# Minibinder substitutions against a bacterial thioredoxin-dependent peroxiredoxin

Target: MVEVGQLAPDFELISDREETVRLSDFRGQKVVLYFYPKADTPGCTKQACALRDIHPQVESASTVVIGISPDKPVKLAKFREKYQLPFILLSDPDHQVAEAYGAWGEKRSFGKTYYGIVRSHFAIDEGGHLVEARLNVKPLSTADLALHLVTA

Starting binder: MTFRELLDEKEREFLRRRGELIAAGGSDDELQMAYLAVRKSMFQRLKAMGLSHPALLRVSDILQRYSLRMRRRGDFSEETAEAFFRDVREVVLQ

A model of the two together, with the target as the first chain:
Amino acid sequence: MVEVGQLAPDFELISDREETVRLSDFRGQKVVLYFYPKADTPGCTKQACALRDIHPQVESASTVVIGISPDKPVKLAKFREKYQLPFILLSDPDHQVAEAYGAWGEKRSFGKTYYGIVRSHFAIDEGGHLVEARLNVKPLSTADLALHLVTA
Amino acid sequence: MTFRELLDEKEREFLRRRGELIAAGGSDDELQMAYLAVRKSMFQRLKAMGLSHPALLRVSDILQRYSLRMRRRGDFSEETAEAFFRDVREVVLQ
């Protein structure tokens, strides 16, 4: 599992635009990385739209936002277009990157237990090291993290 | 200053910095850092000058796409730089 201070696990994933993106592509910039269960669902949409709404402040600090879910690239592209999302959306269909961050685990819904994406967010500094790592976050808290990171 | 004048200034600034780095044997990392610096300054100025929220989001999307194109492909060509500023102008100037 990941810890604050360590080098964030690198990854190579396909974006909604079908381009390869690595975390290490963003050295020199701060990164807000978040995992969400499924594009275009109420909680995930609330999270993404809150990040969209504050995005000019985040971009002004040259900070990158990356959202990761198991959705296929075509579904992520529809999600971006529908809500005018200005940040990076990456597909992790086998949840391997989520597992590397501890963002895959046991969940409970309507008395039923299953495995899935744990809504989570992480802050990564310009050198690629974790400075924040939180699991089981509420949808709106990720925008708060991003604002805190760019105003600190 | 107008949006057009700002964008012209930033394009000249980036092309100058790019040319100096290439002439000095600068690395892709140094070229990327120059791009990031110019785009940050440009975005901050566009925001301060009152560019609308929807336009700022579209500009930010352009900034991210060209950052990845440049970094991943090692493409810091003058053609790519000109395409970048053309795309930004299309959002900012209508």
């Amino acid at each position: 599992m990941v810890e604050v201070g360590q080098l964030a696990p690198d990854f190579e994933l396909i974006s909604d635009r079908e381009e390869t993106v690595r975390l290490s592509d963003f050295r020199g910039q701060k990164v807000v990385l978040y995992f969400y269960p499924k594009a275009d669902t109420p909680g995930c949409t609330k999270q993404a739209c809150a990040l969209r709404d504050i995005h000019p402040q985040v971009e002004s600090a040259s900070t990158v936002v990356i959202g990761i879910s198991p959705d296929k690239p075509v579904k992520l592209a529809k999600f971006r277009e529908k809500y005018q999302l200005p940040f990076i959306l990456l597909s992790d269909p086998d949840h391997q990157v989520a597992e590397a961050y501890g963002a895959w685990g046991e969940k409970r819904s309507f008395g039923k237990t299953y495995y899935g994406i744990v809504r989570s967010h992480f802050a990564i500094d310009e050198g690629g090291h974790l400075v924040e790592a939180r699991l089981n976050v509420k949808p709106l808290s990720t925008a708060d993290l991003a604002l805190h990171l760019v105003t600190a | 200053m107008t949006f057009r004048e700002l964008l012209d200034e930033k394009e000249r600034e980036f092309l100058r910095r790019r040319g100096e780095l290439i002439a000095a044997g600068g690395s892709d990392d140094e070229l990327q850092m120059a791009y990031l610096a110019v785009r940050k300054s440009m975005f901050q100025r566009l925001k301060a000058m009152g560019l609308s929220h929807p336009a700022l989001l579209r500009v930010s999307d352009i900034l991210q796409r060209y950052s990845l194109r440049m970094r991943r492909r090692g493409d810091f060509s003058e053609e790519t730089a000109e395409a970048f500023f053309r795309d930004v102008r299309e959002v900012v100037l209508q």

All structures and outcomes here were computed, and none was tested experimentally.

## Trial 1: L57M

Binder L57, in helix 3, rested against target R52, H55, P56 and P86. Predicted affinity with L57M did not depart from that of the incumbent (the best design so far, here the starting binder), which was kept. Methionine held these contacts except R52, suggesting that another flexible nonpolar side chain could fill the site.

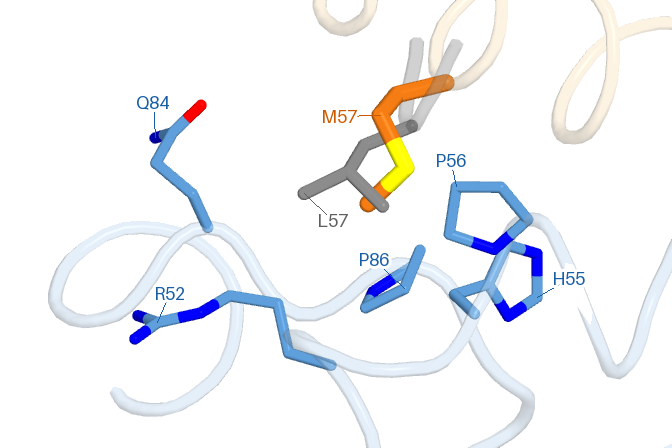
L57M near target R52, H55, P56 and P86, with the old side chain gray, the new one orange and target residues blue. These views use one predicted model apiece and draw its polar contacts as dashes; a bond that most other predictions lack is treated as absent in the text.

## Trial 2: P54R

Binder P54, in helix 3, had no lasting contact with the target. According to the model, P54R left binding essentially unaffected, and it was not adopted. Arginine found no partner either, which probably explains the indifference.

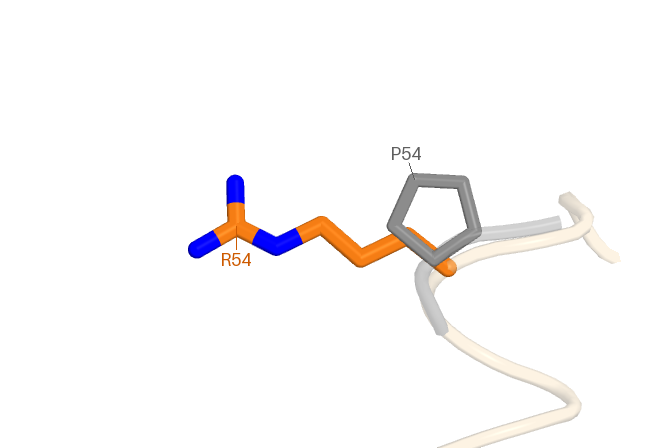
P54R, with no target residue near enough to draw.

## Trial 3: R72L

Binder R72, in helix 3, formed salt bridges with target E12 and D25 and lay against T20 and the like-charged R22. The complex bearing R72L was predicted to be far looser than with the incumbent. Leucine only grazed T20 and R22. Losing the charge pairs likely outweighed any relief from repulsion.

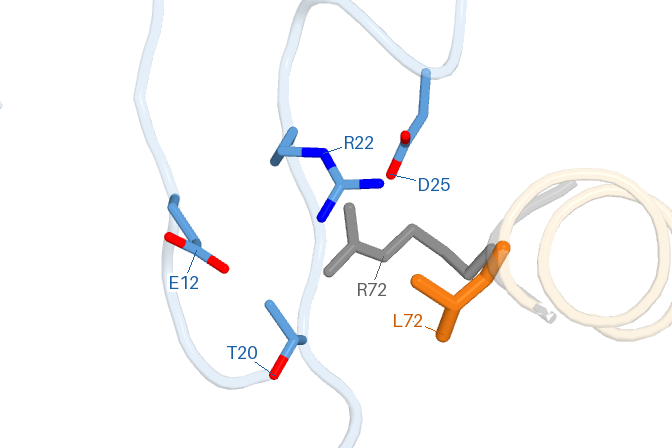
R72L beside target E12, T20, R22 and D25.

## Trial 4: L57R

This substitution returned to binder L57 and its contacts with target R52, H55, P56 and P86. For the L57R variant, the modelled interface bound far worse. Arginine kept R52 and P86 but lost H55 and P56. Since methionine was tolerated, the likely problem was a positive charge in a partly nonpolar site beside target R52.

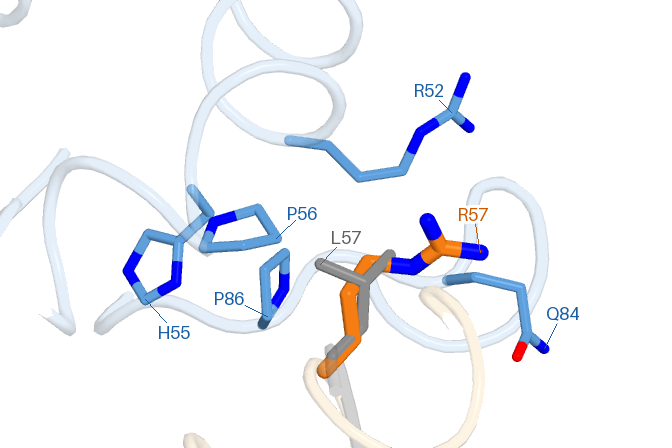
L57R with target R52, H55, P56 and P86.

## Trial 5: L56K

Binder L56, in helix 3, leaned on the ring of target P56. L56K was predicted to make the binder bind far worse. The complex could not be placed reliably, so its contacts were unknown. A charge may have been unwelcome against the nonpolar proline.

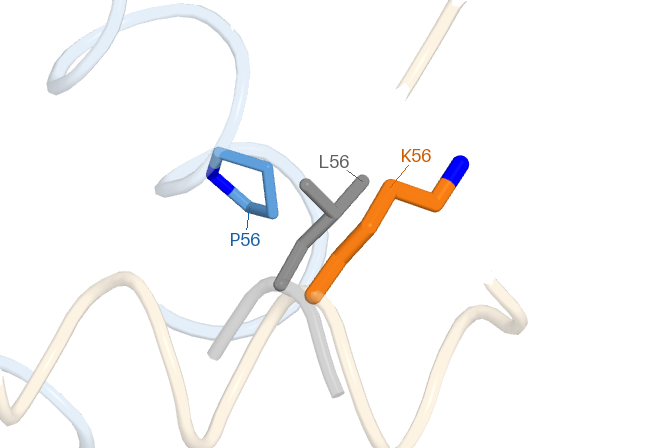
L56K next to target P56.

## Trial 6: L68R

Binder L68, in helix 3, covered target V21 and F26. Against the target, the L68R form performed worse than the incumbent in the prediction. Arginine retained both contacts and gained a salt bridge with target E19, but approached the positive R17. Repulsion and a poorer match to the hydrophobic patch plausibly cancelled the gain.

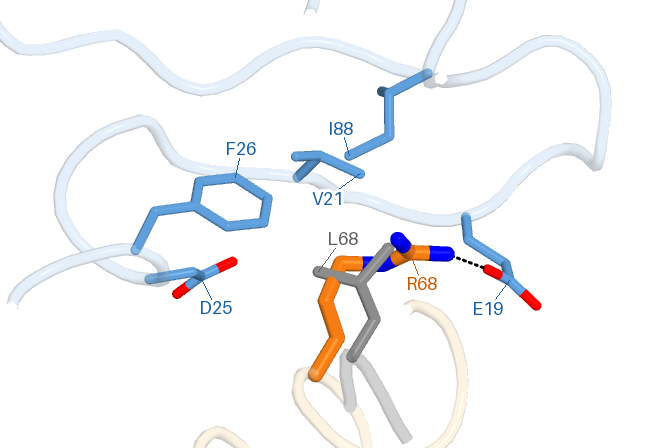
L68R near target E19, V21 and F26.

## Trial 7: L56E

Binder L56, the neighbor of target P56, was next given an acidic side chain. Predicted affinity with L56E showed a large decline from the incumbent. Again no dependable binding arrangement emerged. With both charges faring badly, the position probably needed a nonpolar residue, for the interface or for the binder's own fold.

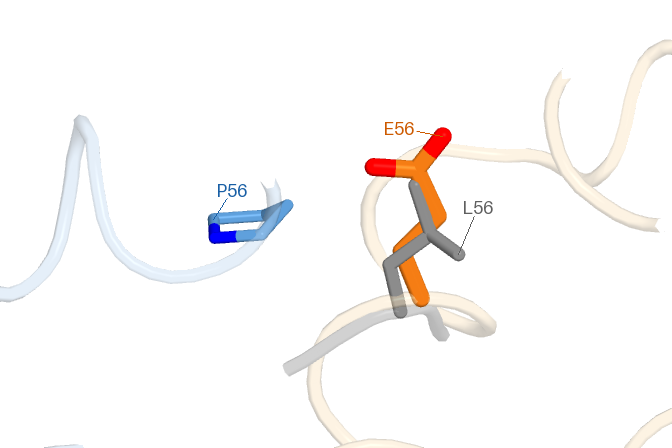
L56E next to target P56.

## Trial 8: Q64M

Binder Q64, in helix 3, brushed target E59, P86 and I88. According to the model, Q64M left binding about unchanged, and the incumbent stayed. Methionine settled against target I88, while binder L57 lost touch with target H55. The glutamine amide therefore appeared replaceable by a nonpolar group of similar reach.

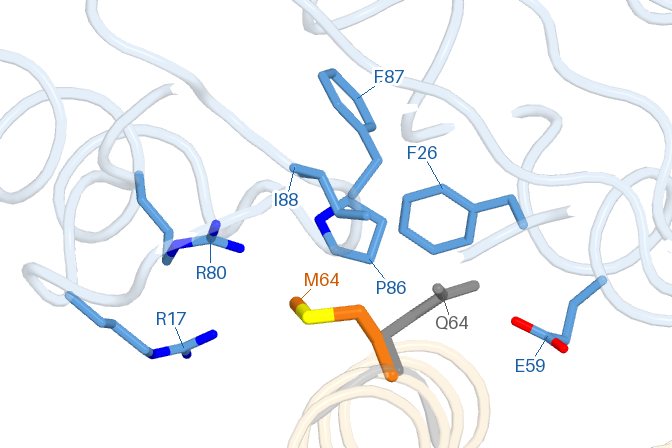
Q64M among target E59, P86 and I88.

## Trial 9: H53F

Binder H53, in helix 3, lay against target D53 and P56 and hydrogen-bonded to the backbone of that aspartate. The complex bearing H53F was predicted to be tighter, and this design became the incumbent. Phenylalanine gave up the hydrogen bond but kept both neighbors. Its larger, less polar ring probably covered the proline more favorably.

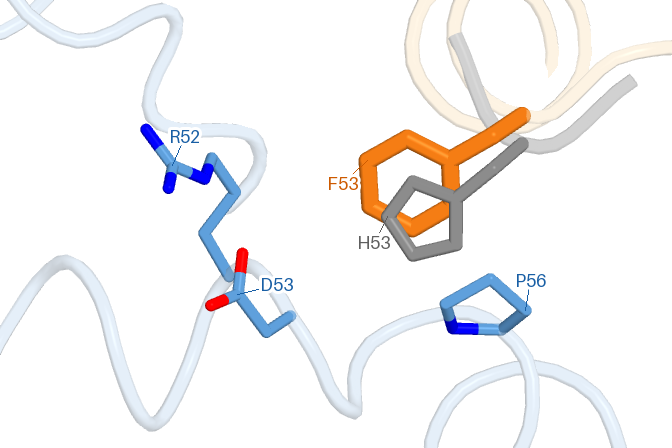
H53F with target R52, D53 and P56.

## Trial 10: A83R

Binder A83, in helix 4, made no persistent target contact. For the A83R variant, the modelled interface bound no differently from the H53F incumbent, which was retained. Arginine also stayed clear of the target, so its charge presumably had little to act on.

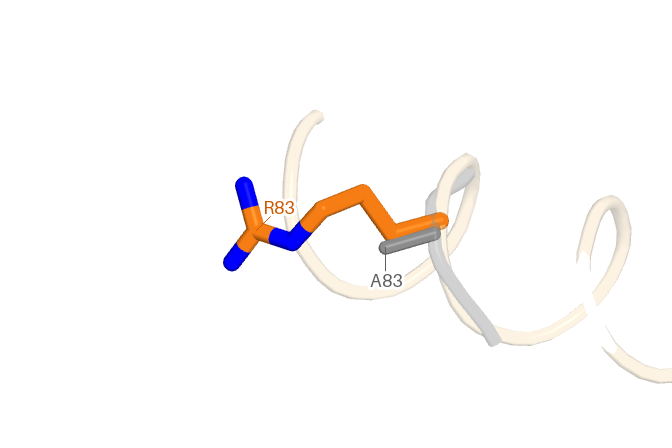
A83R, with no target residue close enough to show.

## Trial 11: Q64A

In the H53F incumbent, binder Q64 hydrogen-bonded to the backbone of target P86. Q64A was predicted to make the binder bind far worse. Alanine no longer reached the target, and binder R71 lost a hydrogen bond to the backbone of target R27. Methionine had been tolerated, albeit before H53F, so side-chain length probably mattered more than the amide.

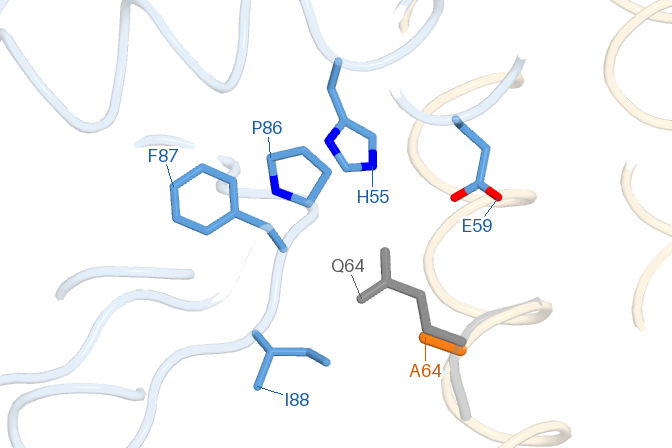
Q64A near target E59, P86 and I88.

## Trial 12: R39H

Binder R39, in helix 2, formed a salt bridge with target E59. The R39H form performed worse than the incumbent in the prediction. Histidine held no stable target contact and, being shorter and mostly uncharged, likely could not replace the ion pair.

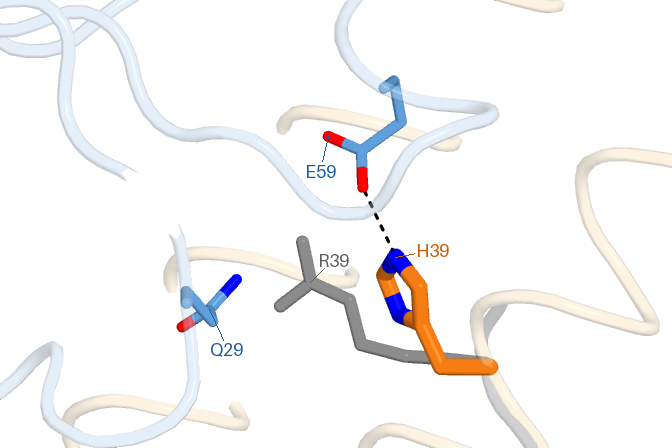
R39H with target Q29 and E59.

## Trial 13: F53N

Binder F53, introduced in trial 9, sat against target D53 and P56. Predicted affinity with F53N declined from the incumbent. Asparagine only skimmed P56. Together with H53F, this suggested that the site rewarded broad nonpolar coverage over hydrogen-bonding ability.

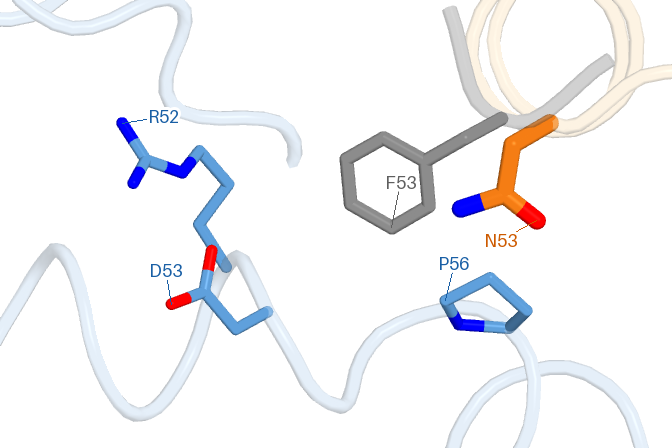
F53N with target R52, D53 and P56.

## Trial 14: L63R

Binder L63, in helix 3, touched target E59. According to the model, L63R greatly decreased binding. Arginine formed a salt bridge with E59, while binder K40 lost contact with target A61. These changes hardly explained so large a drop, though crowding near binder R39, already paired with E59, was one possibility.

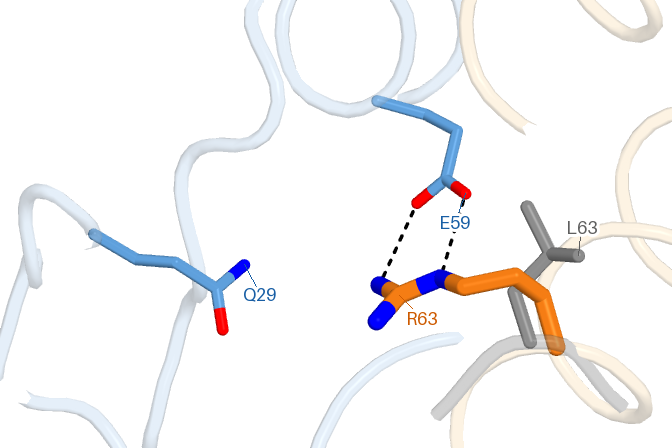
L63R with target Q29 and E59.

## Trial 15: F84L

Binder F84, in helix 4, had no sustained contact with the target. The complex bearing F84L was predicted to be tighter, and this design, which retained H53F, became the incumbent.

Leucine did not touch the target either. Binder Q64 exchanged its hydrogen bond to target P86 for contact with I88, binder L63 left target E59, and binder R71 lost its bond to target R27. These shifts did not explain the gain, which may have arisen from altered packing within the binder.

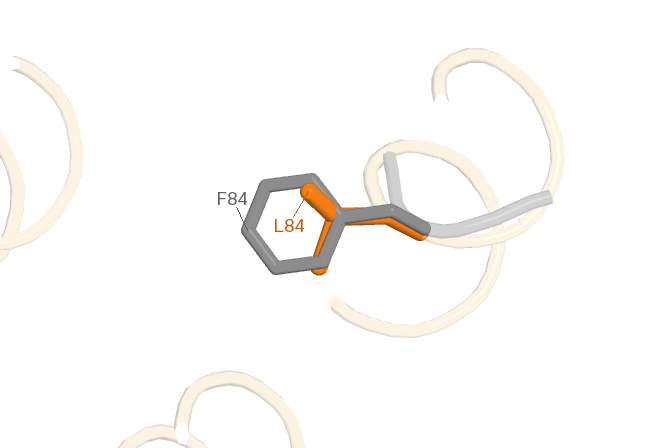
F84L, with no target residue near enough to draw.

## Trial 16: M33N

Binder M33, in helix 2, rested on target G28, a loop residue. For the M33N variant, the modelled interface bound about as well as the incumbent's, and the substitution was not kept. Asparagine lost the G28 contact, which apparently contributed little.

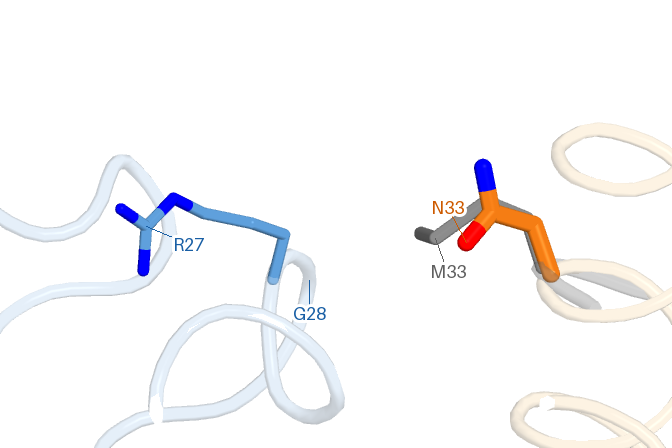
M33N near target R27 and G28.

## Final design

The best design carried H53F and F84L. It was predicted to bind far better than the starting binder, with a confidently modelled interface.

Final binder: MTFRELLDEKEREFLRRRGELIAAGGSDDELQMAYLAVRKSMFQRLKAMGLSFPALLRVSDILQRYSLRMRRRGDFSEETAEALFRDVREVVLQ

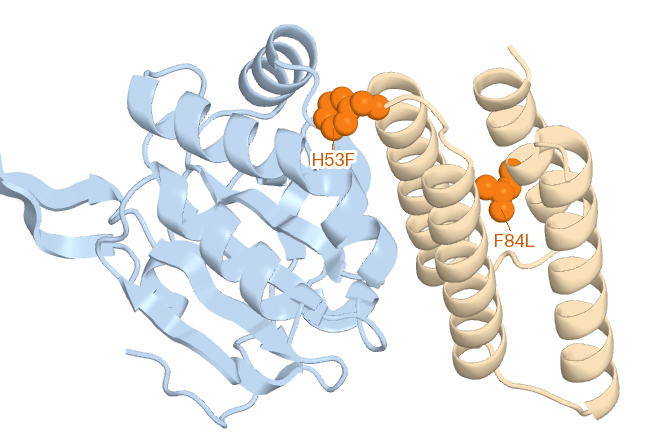
The final complex, with the target pale blue, the binder pale orange and the side chains changed from the start as orange spheres.

## What the predictions favored for this target

Binder helices 2 and 3 carried the interface. Around target P56, the predictions favored nonpolar side chains: phenylalanine at binder position 53, leucine at 56, and leucine or methionine at 57. Further along helix 3, they favored a side chain as long as glutamine or methionine at 64, reaching target P86 or I88, and leucine at 68 over target V21 and F26.

Arginine was favored at binder position 39, paired with target E59, and at 72, paired with target E12 and D25. Away from the interface, leucine was preferred to phenylalanine at binder position 84, while the substitutions at 33, 54 and 83 mattered little.

The predictions argued against removing those arginines, shrinking binder residues 53 or 64, or putting charged side chains in place of the leucines at 56, 57, 63 and 68, even where a new salt bridge could form.